Mutations in a minibinder against chorismate mutase

The target is chorismate mutase.

Target sequence: MTTATTTTASPASPVSETTAPASPEAEIATARERIDALDAEIIALVRERMAVSATVQEARIAGGGRRVHLSREMEILTRFRTELGGHGTTLAMTLLELSRGRV

Starting binder sequence: GKKRLRDLAKIIKEMQEKLETLKISVPAAEQPLADIKKNGDPKSPATQEAVSDATKWVAGNKQLYRLYRSELDETIAEYKEEEAWVAANGDNS

Co-folded model of the target and the binder:
């Protein structure tokens, strides 16, 4: 770490910050990138769930009957509540609302 | 025709039975919330979390009831439209 003179070798040091432990700022940036990727996956899964739910509704209508078990929606709410607590209940209700496709 | 009216009537009956179940589940969700508020220490983080969880569970049950009520109303409207058509055109099923 000589600062008295400009040298060509100083920017190419192979033991520069690229070999040091990640700084807190670099760790945060990496985590945010991973979170952004997870959010994209979650959004894609929600859209897929909406599409699958629509095919279930289409099949139910084509079959001439509506065998709607109240317990199905309650199972979904209960499962999300069990896994994620009260926020899970809210998330599950949002997913069920999205799946009903009202226009 | 008369066949479609019978099919819709069956669906309406099934939806009404589901709504009766939901009418029971809403008070069942409300009771634990009331109990926690009555008996819990409102400054305790554990009590605050229990209130939050119970509040969301009540809201979820009420929202589910409203969704199925709306679907029932739409199905009843469909039945009334078909009934009017049959009255005007006769039974052709």
């Amino acid at each position: 770490m000589t600062t008295a003179t400009t040298t060509t070798a100083s920017p190419a040091s192979p033991v520069s910050e690229t070999t040091a432990p990640a700084s807190p700022e670099a760790e945060i940036a990496t985590a945010r990138e991973r979170i952004d990727a997870l959010d994209a996956e979650i959004i894609a899964l929600v859209r897929e769930r909406m599409a699958v739910s629509a095919t279930v509704q289409e099949a139910r209508i084509a079959g001439g009957g509506r065998r709607v078990h109240l317990s199905r929606e309650m199972e979904i709410l209960t499962r999300f509540r069990t896994e994620l607590g009260g926020h899970g209940t809210t998330l599950a209700m949002t997913l069920l609302e999205l799946s009903r496709g009202r226009v | 025709g008369k066949k479609r009216l019978r099919d819709l009537a069956k669906i309406i009956k099934e939806m009404q039975e589901k709504l009766e179940t939901l009418k029971i589940s809403v008070p069942a969700a409300e009771q634990p919330l009331a109990d926690i508020k009555k008996n819990g220490d409102p400054k305790s983080p554990a009590t605050q979390e229990a209130v939050s969880d119970a509040t969301k569970w009540v809201a979820g049950n009420k929202q589910l009831y409203r969704l199925y009520r709306s679907e029932l109303d739409e199905t009843i409207a469909e039945y009334k439209e078909e009934e009017a058509w049959v009255a005007a055109n006769g039974d052709n099923s």

Every structure and every effect on binding reported here comes from computation, not from measurement.

Trial 1 is Glu71→Ala in binder helix 2, where the glutamate forms a salt bridge with target Arg102. With the starting design as the baseline, the mutation lowers predicted affinity. The variant cannot be placed reliably on the target, but losing the charge pair is the likely cause. The start remains the incumbent, the best design so far.

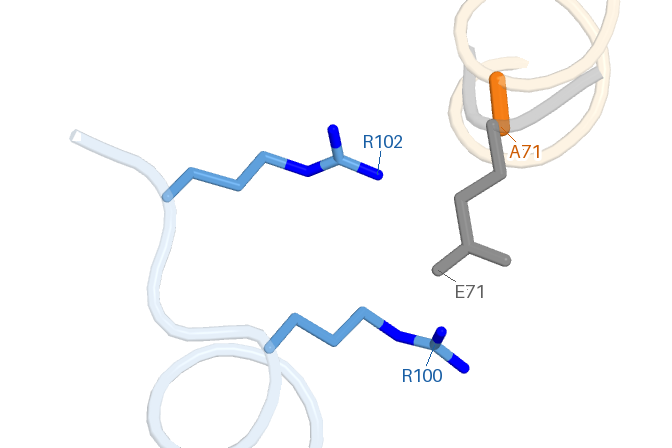
Glu71→Ala is overlaid on the incumbent's pose, with the old side chain gray, the new one orange, and target Arg100 and Arg102 blue. These views use one predicted model apiece and draw its polar contacts as dashes; the discussion ignores those that don't recur across predictions.

Trial 2 pairs Asp53→Ile with Leu64→Tyr in helix 2. Asp53 forms a salt bridge with target Arg81, and Leu64 rests against target Glu73 and Met93. This variant underperforms the incumbent in modelled binding and is dropped. Its pose is uncertain, and either the missing charge or the bulkier ring could be responsible.

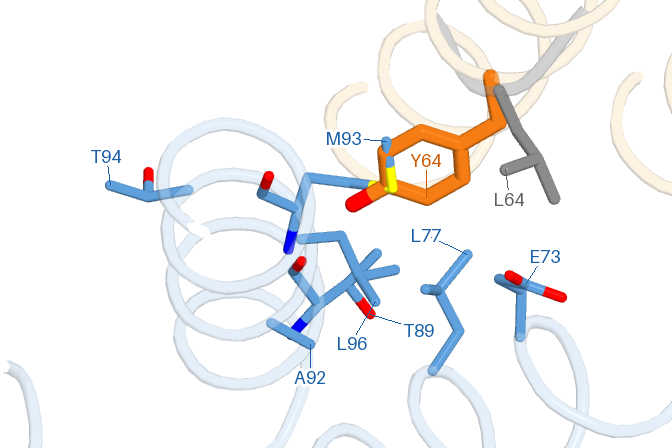
Leu64→Tyr is overlaid on the incumbent's pose near target Glu73, Leu77, Met93 and Leu96.

Trial 3, Asp53→Ala, changes only the partner of target Arg81. Introduced into the incumbent, it produces a predicted loss in binding. No dependable pose emerges, but the result suggests that the aspartate matters by itself.

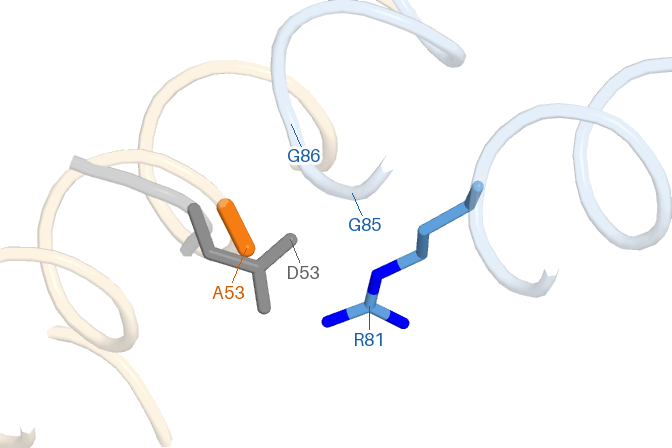
Asp53→Ala is overlaid on the incumbent's pose beside target Arg81, Gly85 and Gly86.

Trial 4 combines Gln63→Ile and Leu67→Lys in helix 2. Gln63 touches target Met93, while Leu67 lies against target Glu97 and Arg100. If both are applied, binding is expected to stay flat, so neither is kept. Ile63 still meets Met93, and Lys67 brings its positive charge close to that of Arg100. Elsewhere, binder Glu78 gains a salt bridge to target Arg66 and binder Trp57 loses target Thr89, so gains and losses may cancel.

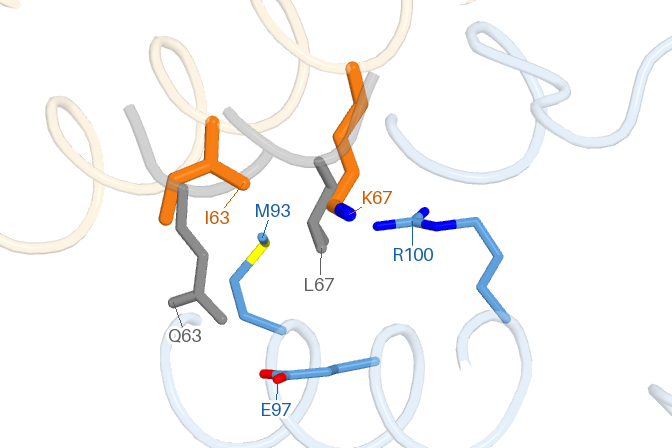
Gln63→Ile and Leu67→Lys appear with target Met93, Glu97 and Arg100.

Trial 5 makes Asp53→Val and Glu71→Met, putting hydrophobic side chains in place of the partners of target Arg81 and Arg102. If the pair is introduced, binding is predicted to weaken. The new contacts are unresolved, though neither replacement can form a salt bridge.

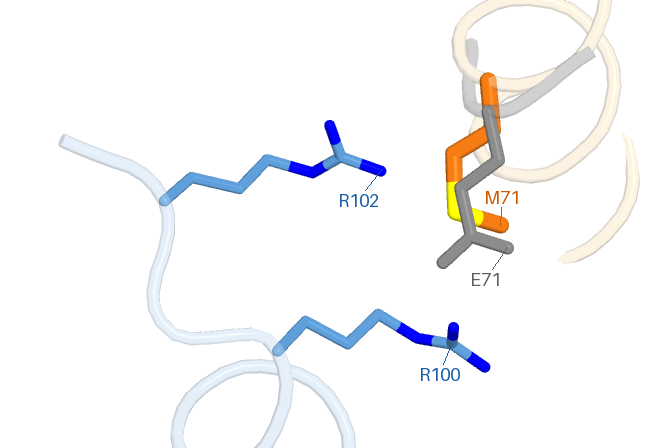
Glu71→Met is superimposed on the incumbent's pose near target Arg100 and Arg102.

Trial 6 is Lys56→Ile, at a helix 2 residue that touches target Gly86. Relative to the incumbent, it keeps computed affinity at baseline and is not carried forward. Ile56 reaches target Thr89 as well as Gly86, and binder Glu78 again pairs with target Arg66. Target Leu70 gains contact with binder Leu64 but loses binder Lys18. The charge at position 56 appears dispensable.

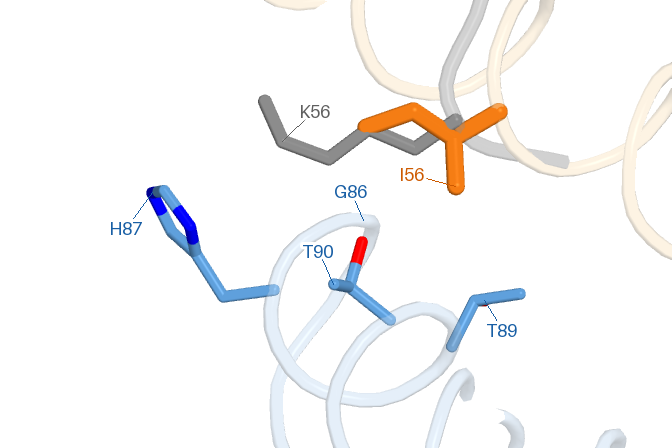
Lys56→Ile appears with target Gly86, His87, Thr89 and Thr90.

Trial 7 makes Asp53→Ser and Glu71→Gln, giving target Arg81 and Arg102 neutral polar groups in place of acids. The binder carrying both underperforms the incumbent in predicted binding. Its placement is unclear, but hydrogen-bonding ability seems unable to stand in for the two charges together.

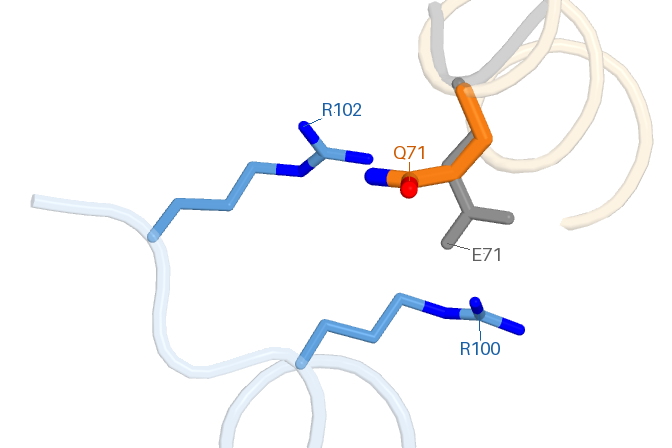
Glu71→Gln is laid onto the incumbent's pose beside target Arg100 and Arg102.

Trial 8, Glu71→Tyr, swaps the partner of target Arg102 for an aromatic residue. In the incumbent, it produces a loss in computed binding. There is no reliable pose to inspect. Tyrosine can stack against arginine, but that apparently does not replace the salt bridge.

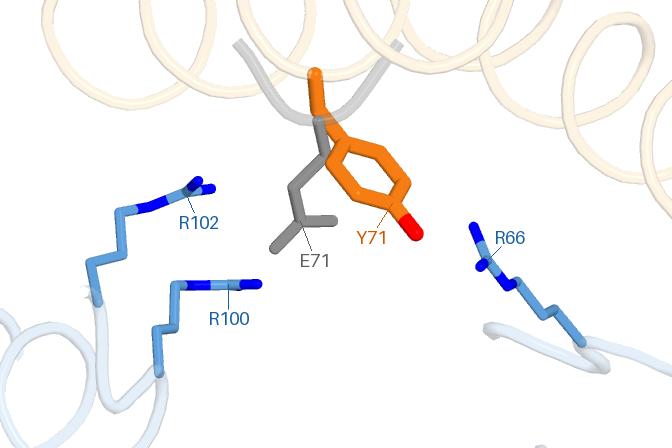
Glu71→Tyr is laid onto the incumbent's pose with target Arg66, Arg100 and Arg102.

Trial 9 is Glu71→Leu, again opposite target Arg102. If it is applied, binding is expected to go down. The pose is again uncertain, but leucine is close to glutamate in size, which points to charge rather than bulk as the requirement.

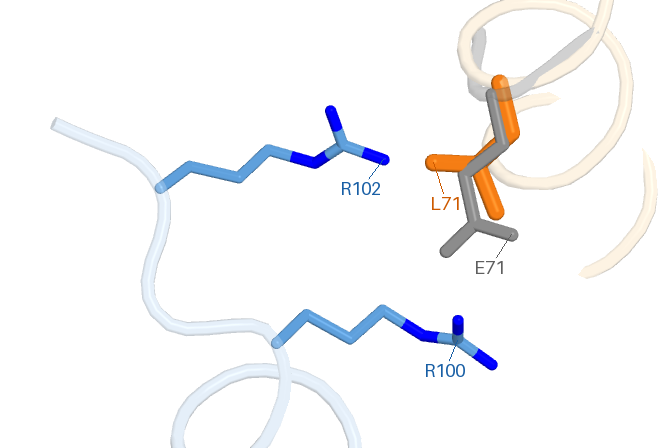
Glu71→Leu is overlaid on the incumbent's pose near target Arg100 and Arg102.

Trial 10 joins Ser70→Glu with Glu71→Lys in helix 2. Ser70 has no lasting target contact, whereas Glu71 pairs with target Arg102. If both are introduced, modelled binding weakens. The variant has no well-defined pose. Lysine may repel the nearby target arginines, and an acid one position earlier does not appear to compensate.

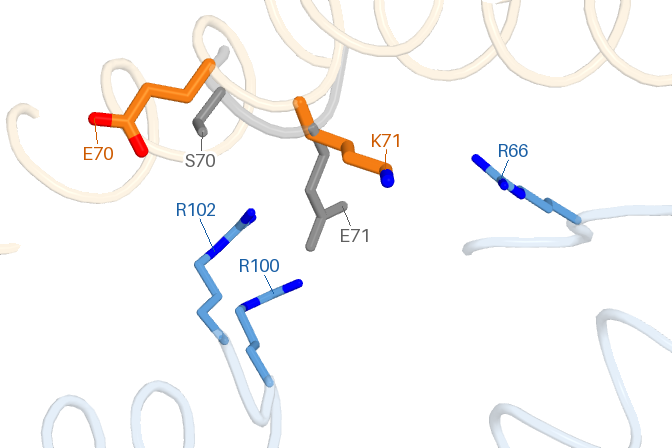
Ser70→Glu and Glu71→Lys are overlaid on the incumbent's pose with target Arg66, Arg100 and Arg102.

Trial 11 is Trp57→Leu in helix 2, where the tryptophan lies across target Met74, Leu77, Arg81 and Thr89. With the incumbent as the baseline, it lowers predicted affinity. Leucine's contacts cannot be assigned with confidence, but it is probably too small to cover this largely hydrophobic patch.

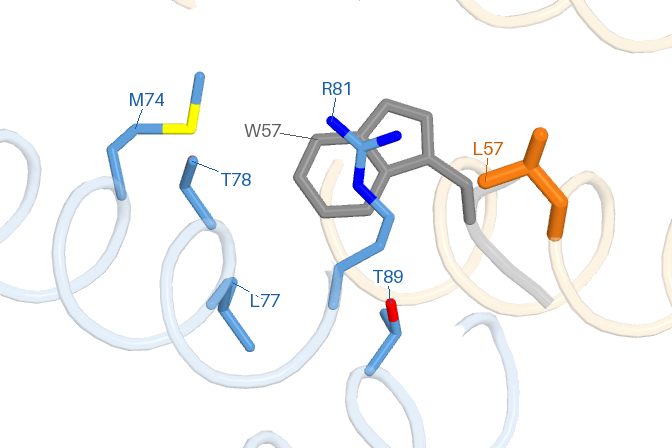
Trp57→Leu appears with target Met74, Leu77, Thr78, Arg81 and Thr89.

Trial 12, Asp53→Tyr, places a ring where the acid meets target Arg81. This variant underperforms the incumbent, still the starting design, in computed binding. It yields no trustworthy pose. Since small alanine and large tyrosine both fall short, the missing carboxylate is the simplest explanation.

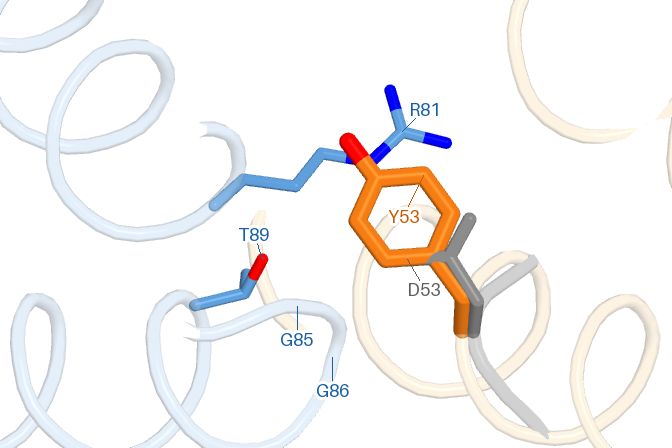
Asp53→Tyr is superimposed on the incumbent's pose near target Arg81, Gly85, Gly86 and Thr89.

Trial 13 makes Ile11→Asn and Met15→Tyr in helix 1. Ile11 rests on target Arg66, which Met15 only grazes. Introduced into the incumbent, the pair produces a predicted gain in binding, and this variant becomes the incumbent. Asn11 contacts target Gly65 and Arg66, Tyr15 covers target Val68, and binder Glu78 pairs with Arg66. An amide plausibly suits the exposed backbone of this target loop, and a ring its valine, but neither mutation is tested alone.

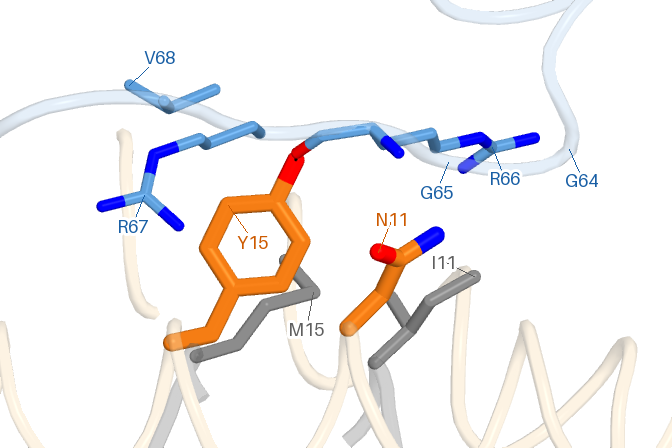
Ile11→Asn and Met15→Tyr appear with target Gly64, Gly65, Arg66, Arg67 and Val68.

Trial 14 is Gln63→Phe. In the incumbent, the glutamine touches target Met93 and hydrogen-bonds to target Glu97. If the mutation is applied, predicted binding goes up, so it is carried forward. Phe63 spreads over target Met93, Leu96 and Glu97, and the wider nonpolar contact probably outweighs the lost hydrogen bond. Isoleucine, in trial 4, reaches only Met93. Meanwhile, binder Glu14 takes over from Glu78 in pairing with target Arg66, and binder Tyr15 hydrogen-bonds to the backbone of target Arg67.

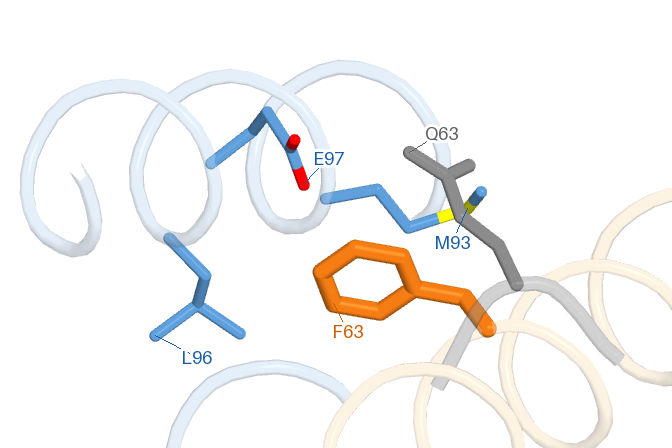
Gln63→Phe appears with target Met93, Leu96 and Glu97.

Trial 15 is Leu67→Arg, at a binder leucine that now sits against target Val68 and Arg100. If it is introduced, binding is predicted to improve greatly, and the variant becomes the incumbent. The new arginine still touches Arg100, while forming a salt bridge with target Glu73 and a hydrogen bond to the backbone of target Leu96. Among other shifts, binder Tyr68 replaces Leu64 against Glu73. Arginine's reach and forked polar tip may allow links that lysine does not make in trial 4, although the surrounding mutations differ there.

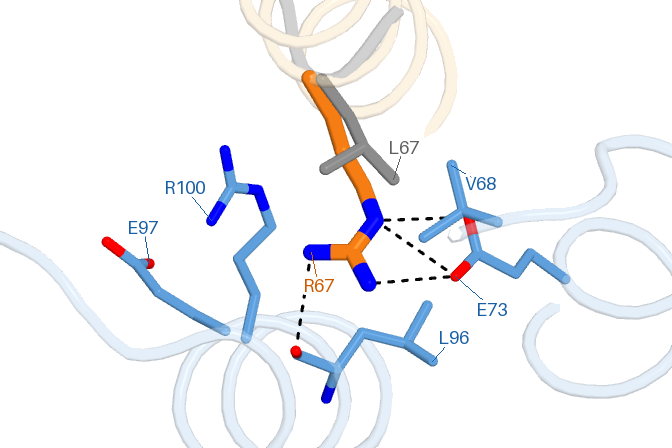
Leu67→Arg appears with target Val68, Glu73, Leu96, Glu97 and Arg100.

Trial 16 is Glu78→Gln, at a helix 2 position with no persistent target contact in the incumbent. Against that baseline, it sharply lowers predicted affinity and is discarded. Gln78 has no persistent contact either. Binder Tyr68 loses its packing against target Glu73, and binder Lys18 is no longer close to target Arg66. These changes do not explain so large a drop. Weaker long-range attraction to the target's arginines is one possibility.

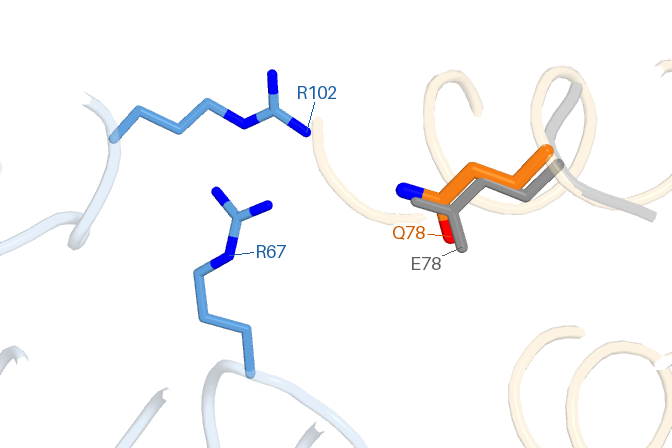
Glu78→Gln appears with target Arg67 and Arg102.

The best design overall is that of trial 15, carrying Ile11→Asn, Met15→Tyr, Gln63→Phe and Leu67→Arg. Its predicted binding is far better than the start's, and its interface is modelled with confidence.

Final binder sequence: GKKRLRDLAKNIKEYQEKLETLKISVPAAEQPLADIKKNGDPKSPATQEAVSDATKWVAGNKFLYRRYRSELDETIAEYKEEEAWVAANGDNS

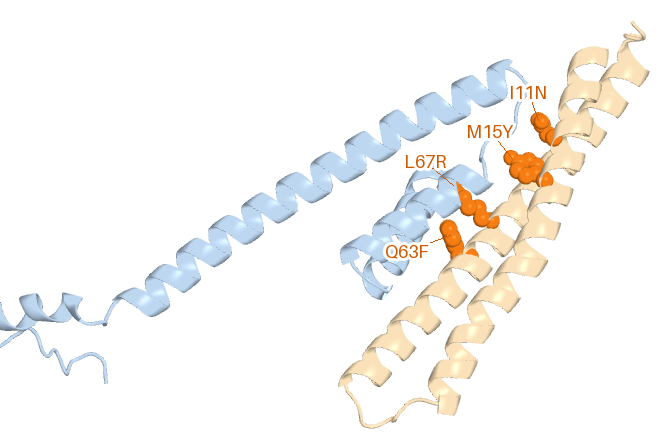
The final complex shows the target in pale blue and the binder in pale orange, with side chains that differ from the start as orange spheres.

For this target, the predictions favor acids facing its arginines. On binder helix 2, Asp53 pairs with target Arg81, and Glu71 pairs with target Arg102 at the start but with target Arg67 and Arg100 in the final model. Binder Glu78 is also favored, for less clear reasons. Large aromatics suit the target's helical surface, with binder Trp57 over Met74 and Leu77 and binder Phe63 over Met93 and Leu96. Binder position 67 does best with an arginine that reaches target Glu73. Binder Tyr68, never varied, hydrogen-bonds to that same glutamate. On helix 1, Asn11 and Tyr15 are favored together against the target loop from Gly64 to Val68. The predictions argue against removing the negative charge at binder positions 53, 71 or 78, and against shrinking Trp57 to leucine.